The target is a bacterial helix-turn-helix protein.

Target sequence: MTIPAHRIAFGERLRTLRRELGWSSQEAFAHHVGLDRTYISGLERGSRNPTLDVIVKLAHGLDVKPAELLSTIY

Starting antibody Fv, numbered sequentially along each chain: VH: EVQLQESGPGLVKPSETLSLTCTVSGFSVSYRSVSWVRQPPGKGLEWLGVMAAMGNEKYNSVFKSRLTISKDNSKNQVSLKLSSVTAADTAVYYCARLSSRDPDTTYWGQGTLVTVSS VL: DIVLTQSPDSLAVSLGERATINCRASESFEDPRYLSPHWFQQKPGQPPKLLIYRTSNRASGIPDRFSGSGSRTDFTLTISSLQAEDVAVYYCHQLYAMISTFGGGTKVEIK

Structure prediction before any mutation:
């Protein structure tokens, strides 16, 4: 089963932003945003399709605009 | 135009609680974090803590036992309470939005001097 | 917890000469590749002003004589030709998972 390219792009972007903003651990970031670590891991691998509300929650946790998380999707 | 403005009493007695409010315009505290930073006269900047957009706080561990940061989304305000103050807590207090990515996301209030004195 | 250590504490430089300020991050952090401090200038009676963000990027309106460099744990702010208006205290700053850390500051004066 092939993971869609846009989910891979979103996941890589999320991982990059999380690490650049000082969240070196998926566990610490998951706790900060109130999500499970396994869900964050699934998002970063592209195995999960986030809702708009989840995208907004992640962006608020990173202190960025939601558009930053979508910037690598065409 | 982004503005952050500190307000509160300029004089606080020892052992009492220092209480300040940051009133924000130009962005919503529902979307972005606001930090409190202080500067004792002639000394460096000390970060006190942050109120995150999601409503969870983080504190400098040195101050955590005495410090409470809260917000009111409807008034677009972030508040600071520091209990059991001493002369060492005399400082200019700033609220600030501190940048993690680019310069158009960094803003400081003008600061307010709080003096702890009998 | 990241600790930022600035050196020197104060610096006296003749007009037109180079001023160099150092900021060293503590080695207790997990991944120094993502450390990328900001630099602020503060003049008496004013709030801090952003000069340099993410190690080496000049903020809007900041003159070319200000530059930043460094990587991992060691970072530098350079003023290539000091002007009278550059007399101020300079702070390095790192944001790390919503925690801010400031260096102790470096006071720059004219010799």
């Amino acid at each position: 089963m092939t993971i869609p390219a846009h989910r891979i792009a979103f996941g890589e972007r999320l991982r990059t932003l999380r690490r650049e903003l000082g969240w070196s651990s998926q566990e610490a970031f998951a706790h900060h945003v109130g999500l499970d670590r396994t869900y964050i891991s699934g998002l970063e691998r592209g195995s999960r399709n986030p809702t708009l509300d989840v995208i907004v929650k992640l962006a608020h946790g990173l202190d960025v605009k939601p558009a930053e998380l979508l910037s690598t999707i065409y | 135009e982004v503005q952050l403005q500190e307000s509160g009493p300029g004089l606080v007695k020892p052992s009492e609680t220092l209480s300040l409010t940051c009133t924000v315009s130009g962005f919503s505290v529902s979307y972005r974090s606001v930090s409190w930073v202080r500067q004792p006269p002639g000394k460096g900047l000390e970060w006190l803590g942050v109120m995150a957009a999601m409503g969870n706080e983080k504190y400098n561990s040195v101050f955590k036992s005495r410090l409470t940061i809260s917000k009111d989304n409807s008034k677009n305000q972030v508040s600071l309470k520091l209990s059991s103050v001493t002369a060492a807590d005399t400082a200019v207090y700033y609220c600030a939005r501190l940048s993690s990515r680019d310069p158009d996301t960094t803003y400081w209030g003008q600061g307010t001097l709080v003096t702890v004195s009998s | 917890d990241i600790v930022l250590t600035q050196s020197p504490d104060s610096l006296a430089v003749s007009l037109g000469e180079r001023a160099t300020i150092n900021c060293r991050a503590s080695e207790s952090f997990e991944d120094p590749r993502y450390l990328s401090p900001h630099w602020f200038q503060q003049k008496p009676g004013q709030p801090p002003k952003l000069l340099i963000y993410r190690t080496s990027n000049r903020a809007s309106g900041i003159p070319d004589r200000f530059s930043g460099s460094g990587s991992r744990t060691d970072f530098t702010l350079t003023i290539s030709s000091l002007q009278a208006e550059d007399v101020a205290v300079y702070y390095c700053h790192q944001l790390y998972a919503m925690i801010s850390t400031f260096g102790g500051g470096t006071k720059v004066e004219i010799k």

Every structure and binding outcome here is a prediction from a modeled interface, not a measurement.

The first step changes light-chain Y to E at position 34 and A to Y at position 97. Predicted binding is far weaker, so the starting design remains the template. Originally, Y34 hydrogen-bonds to target R19 and lies against R19 and E20, while A97 pairs backbones with target L21 and touches W23. The variant cannot be placed reliably, leaving the cause uncertain.

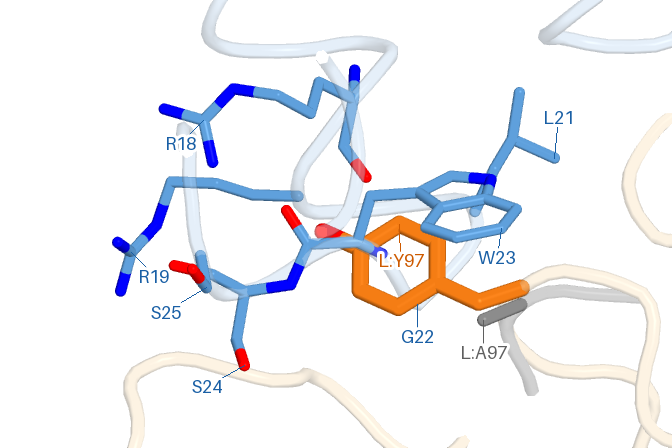
Light-chain A to Y at position 97, overlaid on the earlier pose near target L21 and W23 (old side chain gray, new orange, target blue). Each close-up shows one of several predicted models, with close polar atoms joined by dashes; a bond that most other predictions lack is treated as absent in the text.

Heavy-chain A to P at position 52 and M to L at position 54 give a predicted gain and form the new template. Leucine keeps methionine's contacts with target V33 and H60 and trades K57 for G61, so a branched hydrophobic group may suit this patch. Proline, like alanine, only grazes target H32, which loses its hydrogen bond to heavy-chain N56.

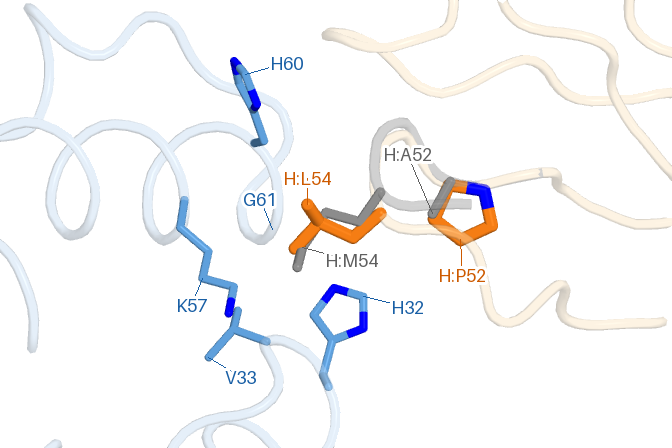
Heavy-chain A to P at position 52 and M to L at position 54, with target H32, V33 and H60.

With heavy-chain R to I at position 32 and L to A at position 54, the design is predicted to bind worse. Isoleucine scarcely reaches target D63, where arginine rested, and alanine seems too short for target V33, H60 and G61. New salt bridges elsewhere do not compensate.

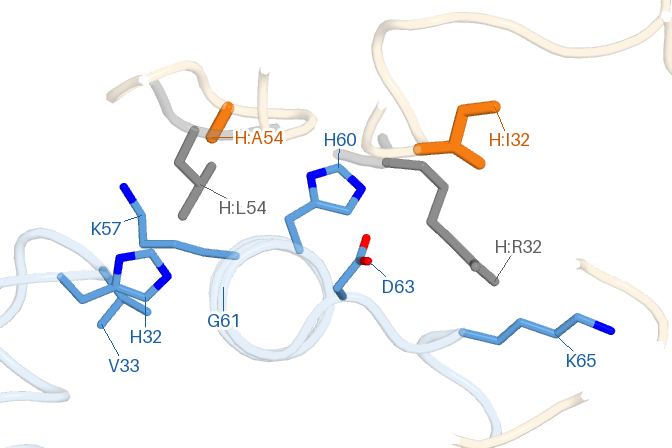
Heavy-chain R to I at position 32 and L to A at position 54, with target V33, H60 and D63.

Next come heavy-chain L to F at position 54 and L to S at position 98, for a large predicted loss. Of leucine's target partners, phenylalanine keeps only H60, suggesting that shape matters more than bulk. Position 98 stays marginal, while heavy-chain R32 loses contact with target D63.

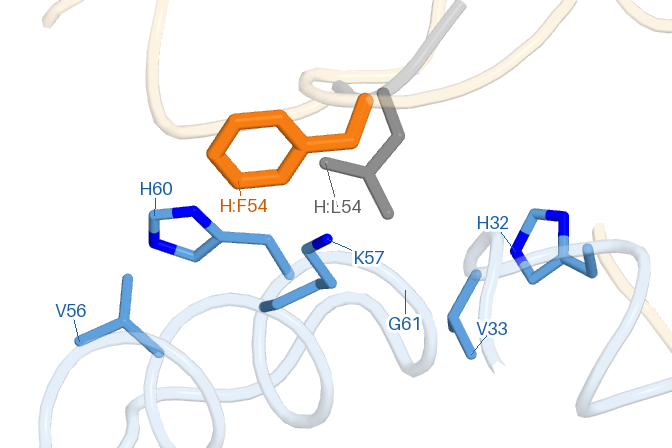
Heavy-chain L to F at position 54, with target V33, H60 and G61.

Heavy-chain K to Y at position 58 with light-chain Y to R at position 96 is predicted to be beneficial, and both enter the template. Lysine merely brushed target W23, whereas tyrosine lies against target H32 and hydrogen-bonds to it. Heavy-chain N56 also gains hydrogen bonds to that histidine's backbone and side chain, and heavy-chain A53 meets target H60. Position 96 retains contact with target G22, so the network around H32 is the likelier explanation.

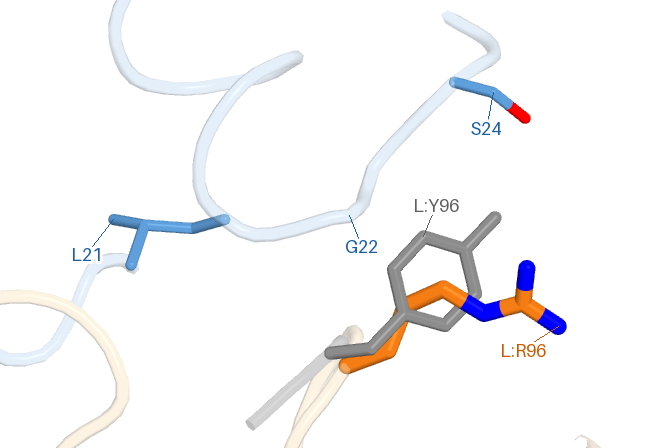
Light-chain Y to R at position 96, with target L21, G22 and S24.

Changing heavy-chain Y to P at position 31 and R to K at position 101 weakens predicted binding. Proline still touches target H60. Lysine keeps target L17 and the salt bridge to E20 but loses L21 and the bridge to E68, perhaps because it cannot span as many partners as arginine's broad guanidinium group.

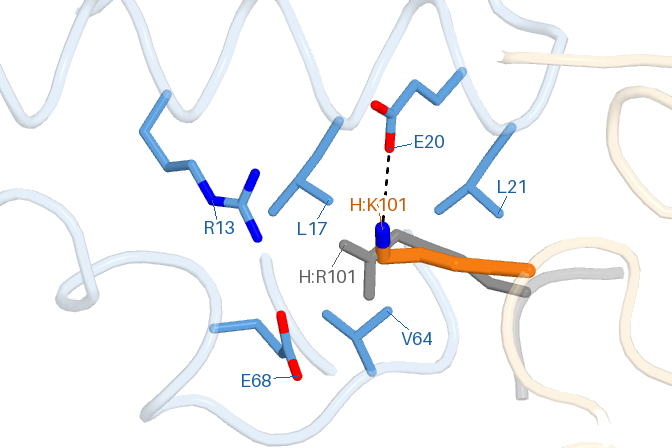
Heavy-chain R to K at position 101, with target E20, L21 and E68.

The variant with heavy-chain N to L at position 56 and Y to F at position 58 is expected to be a weaker binder. A ring still rests on target H32, but both positions lose their hydrogen bonds to it. Nonpolar contact alone appears a poor replacement.

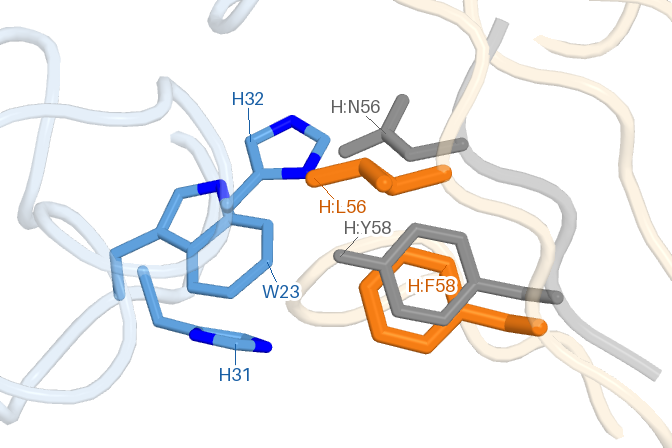
Heavy-chain N to L at position 56 and Y to F at position 58, with target H32.

Heavy-chain Y to N at position 31 accompanies light-chain R to E at position 33. This design is predicted to bind better and becomes the template. Asparagine replaces ring packing against target H60 with a hydrogen bond. Light-chain position 33 has no stable contact before or after, though reversing its charge might ease repulsion from target R19, which lay nearby in the starting model.

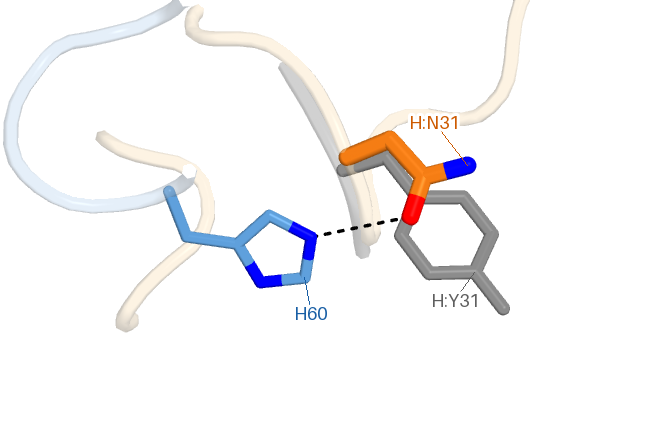
Heavy-chain Y to N at position 31, with target H60.

Light-chain E to D at position 30 and R to L at position 96 are predicted to be neutral together, and the template stands. Aspartate skims target S24, and leucine adds target L21 to the G22 contact without evident benefit.

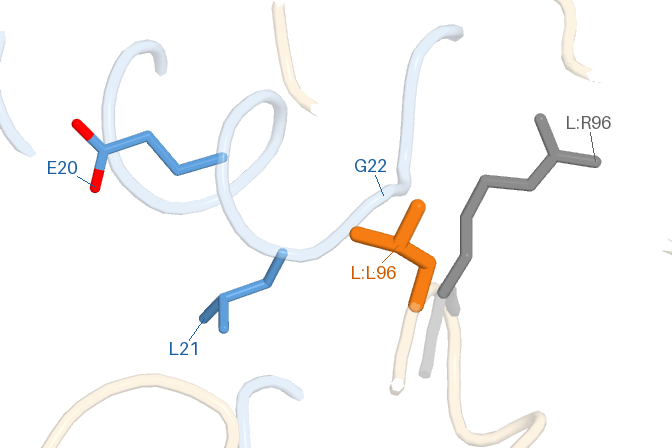
Light-chain R to L at position 96, with target L21 and G22.

Heavy-chain Y to W at position 58 and light-chain L to F at position 35 bring a predicted loss. Tryptophan covers target W23 and H32 but forfeits the hydrogen bond, which may matter more than added surface. Phenylalanine hardly reaches target E20.

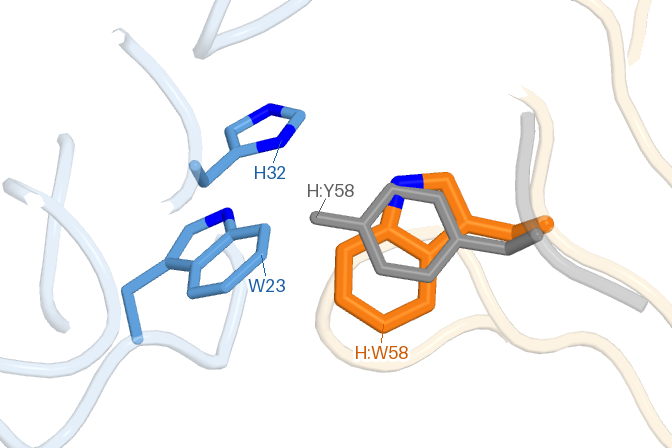
Heavy-chain Y to W at position 58, with target W23 and H32.

After heavy-chain N to D at position 56 and Y to A at position 58, predicted binding is much weaker. Neither new residue holds a stable target contact. Losing both ring packing and hydrogen bonds at target H32 plausibly explains the size of the drop.

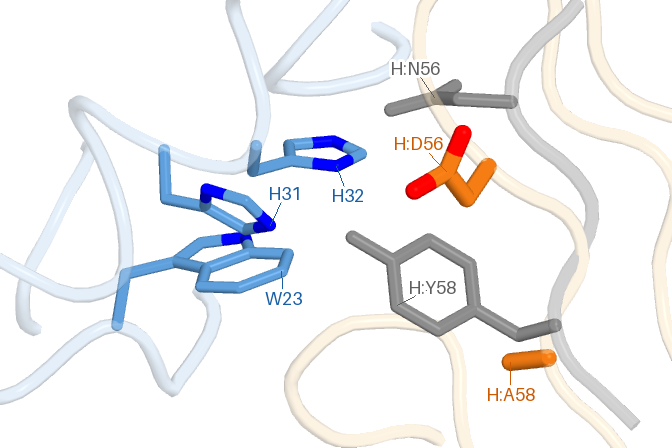
Heavy-chain N to D at position 56 and Y to A at position 58, with target H32.

Heavy-chain S to D at position 30 and light-chain L to I at position 35 leave predicted binding about the same, and neither is kept. Both remain peripheral, although heavy-chain N31 shifts from hydrogen bonding to packing against target H60.

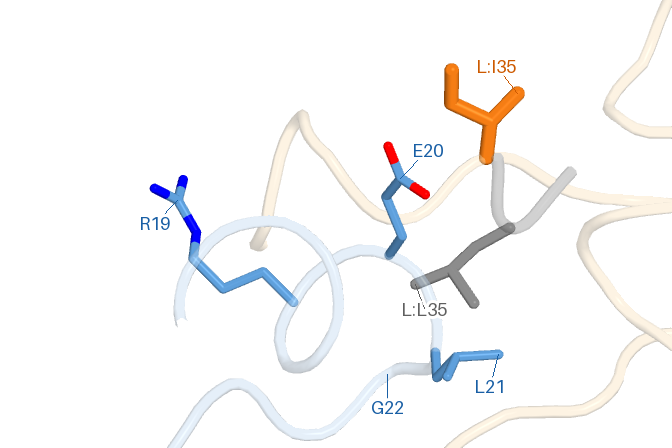
Light-chain L to I at position 35, with target R19 through G22.

The next step, heavy-chain S to A at position 33 and L to V at position 54, is predicted to be deleterious. Alanine keeps the backbone hydrogen bond to target D63 but lacks the hydroxyl for the side-chain bond. The shorter valine reaches only target H60. Heavy-chain N31 and N56 also lose their hydrogen bonds to the target.

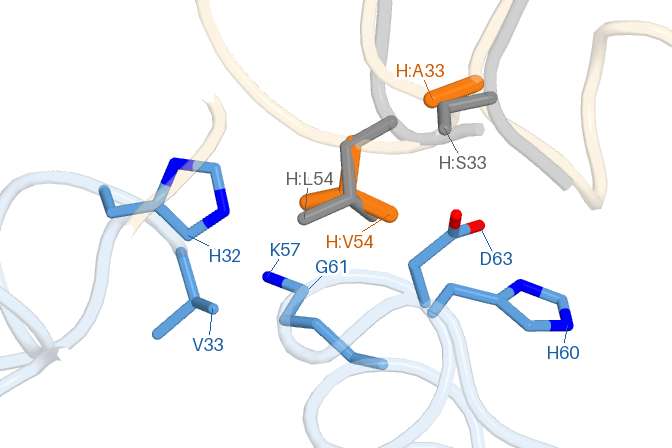
Heavy-chain S to A at position 33 and L to V at position 54, with target V33, H60 and D63.

A design carrying heavy-chain Y to L at position 58 and R to Y at position 101 is predicted to bind worse. Leucine disengages from target H32, and heavy-chain N56 loses its bonds there. Y101 hydrogen-bonds to target R13 and E68 but, being uncharged, cannot preserve the salt bridges. Either loss could be responsible.

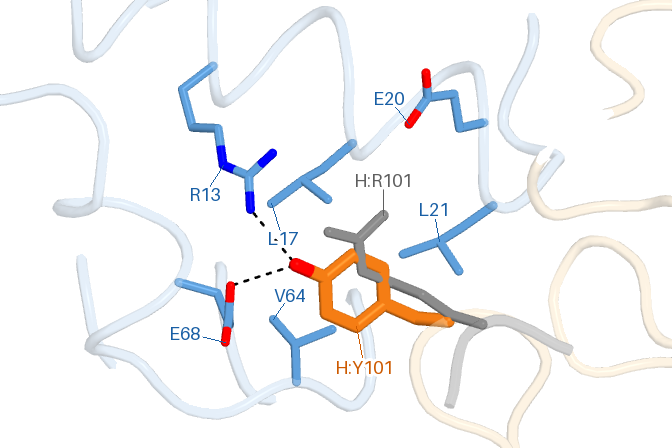
Heavy-chain R to Y at position 101, with target R13, E20 and E68.

Heavy-chain Y to K at position 58 and light-chain M to G at position 98 produce a large predicted loss. Both old side chains lay against target H32, whereas lysine turns to target W23 and glycine only grazes it. With one heavy-chain N56 bond also gone, the histidine loses most of its enclosure.

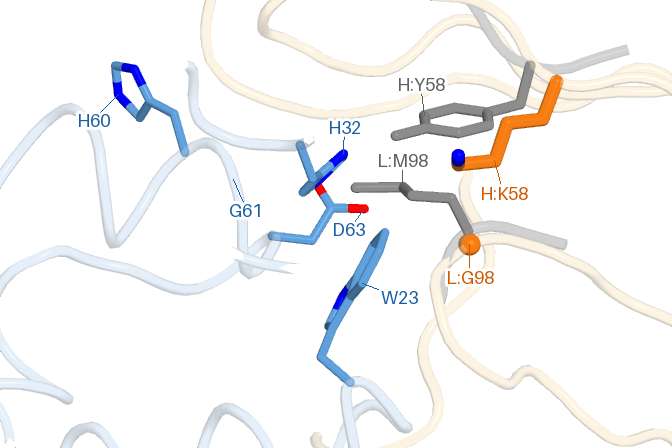
Heavy-chain Y to K at position 58 and light-chain M to G at position 98, with target W23 and H32.

Pairing heavy-chain Y to H at position 58 with light-chain L to Q at position 35 is expected to give a weaker binder. The smaller ring makes only glancing contact with target H32, and heavy-chain N56 loses one bond there. Glutamine's new hydrogen bonds to the target backbone at R19 and E20 apparently cannot offset this.

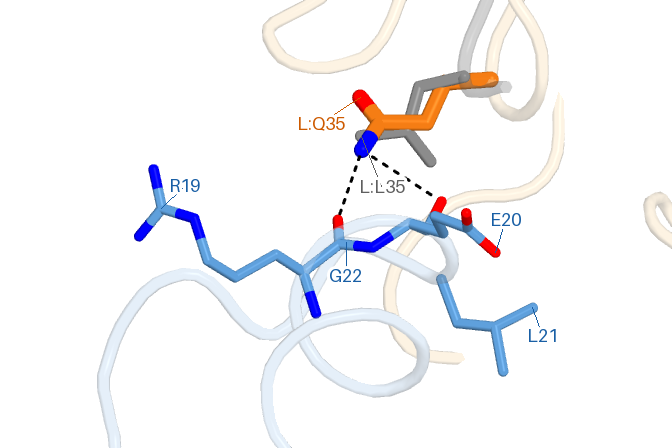
Light-chain L to Q at position 35, with target R19 and E20.

Heavy-chain S to A at position 100 with light-chain L to F at position 35 is predicted to be neutral, leaving the template unchanged. Position 100 still just brushes target L21, and phenylalanine finds no stable partner. This tolerance suggests that tryptophan caused the earlier loss when paired with the same phenylalanine.

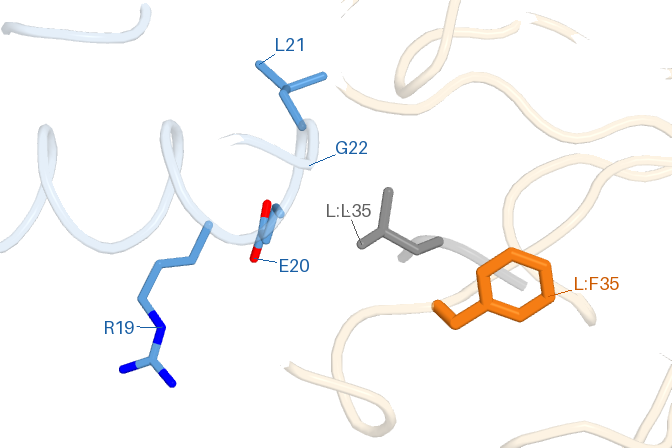
Light-chain L to F at position 35, with target R19 through G22.

With heavy-chain A to F at position 53 and light-chain L to T at position 35, the design is predicted to bind far worse. Phenylalanine extends from target H60 to K57 and G61, and threonine meets target L21. However, the pose shifts, and heavy-chain S33 and N31 lose their hydrogen bonds to target D63 and H60, respectively. The bulky ring probably displaces the antibody.

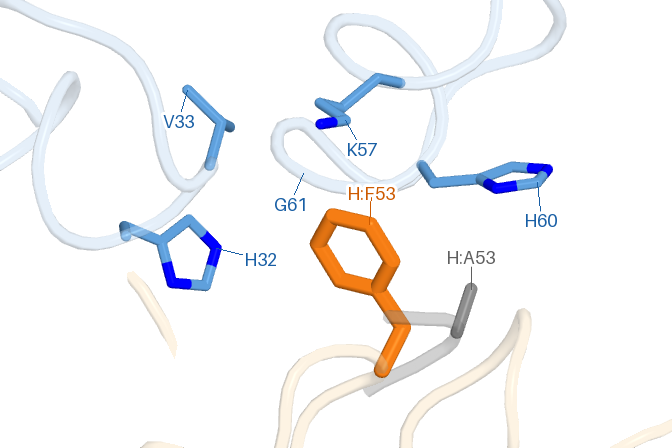
Heavy-chain A to F at position 53, with target K57, H60 and G61.

The best design is the template from the eighth step, predicted to bind far better than the start. Its substitutions give heavy-chain N31, P52, L54 and Y58 and light-chain E33 and R96.

Final sequence: VH: EVQLQESGPGLVKPSETLSLTCTVSGFSVSNRSVSWVRQPPGKGLEWLGVMPALGNEYYNSVFKSRLTISKDNSKNQVSLKLSSVTAADTAVYYCARLSSRDPDTTYWGQGTLVTVSS VL: DIVLTQSPDSLAVSLGERATINCRASESFEDPEYLSPHWFQQKPGQPPKLLIYRTSNRASGIPDRFSGSGSRTDFTLTISSLQAEDVAVYYCHQLRAMISTFGGGTKVEIK

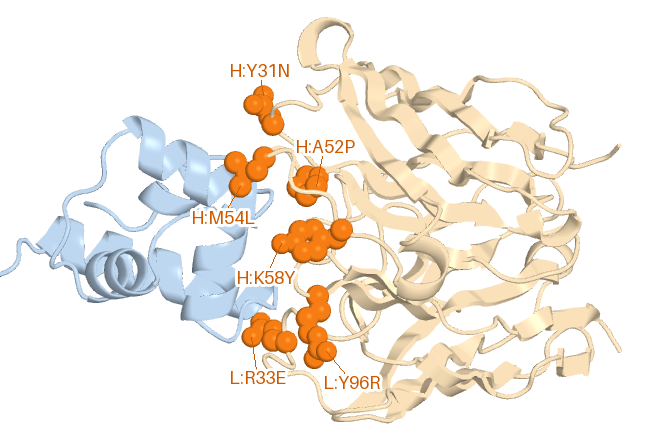
The final complex, with the target pale blue, the binder pale orange and substituted side chains as orange spheres.

The predictions favor enclosing target H32 with a hydrogen-bonding aromatic at heavy-chain position 58, where tyrosine fares best, an amide at heavy-chain 56 and methionine at light-chain 98. Around target V33, H60 and G61, they favor leucine at heavy-chain 54, a small residue at 53 and possibly asparagine at 31. The hydroxyl of heavy-chain S33 suits target D63, and heavy-chain R101 bridges target E20 and E68. Light-chain A97 supplies a backbone hydrogen bond to target L21, while light-chain 35 and 96 appear tolerant.

Because substitutions come in pairs, these preferences are inferences. They argue against bulk at heavy-chain 53, smaller or aromatic residues at 54, and giving up the polar contacts with target H32, D63 or E68 for extra packing.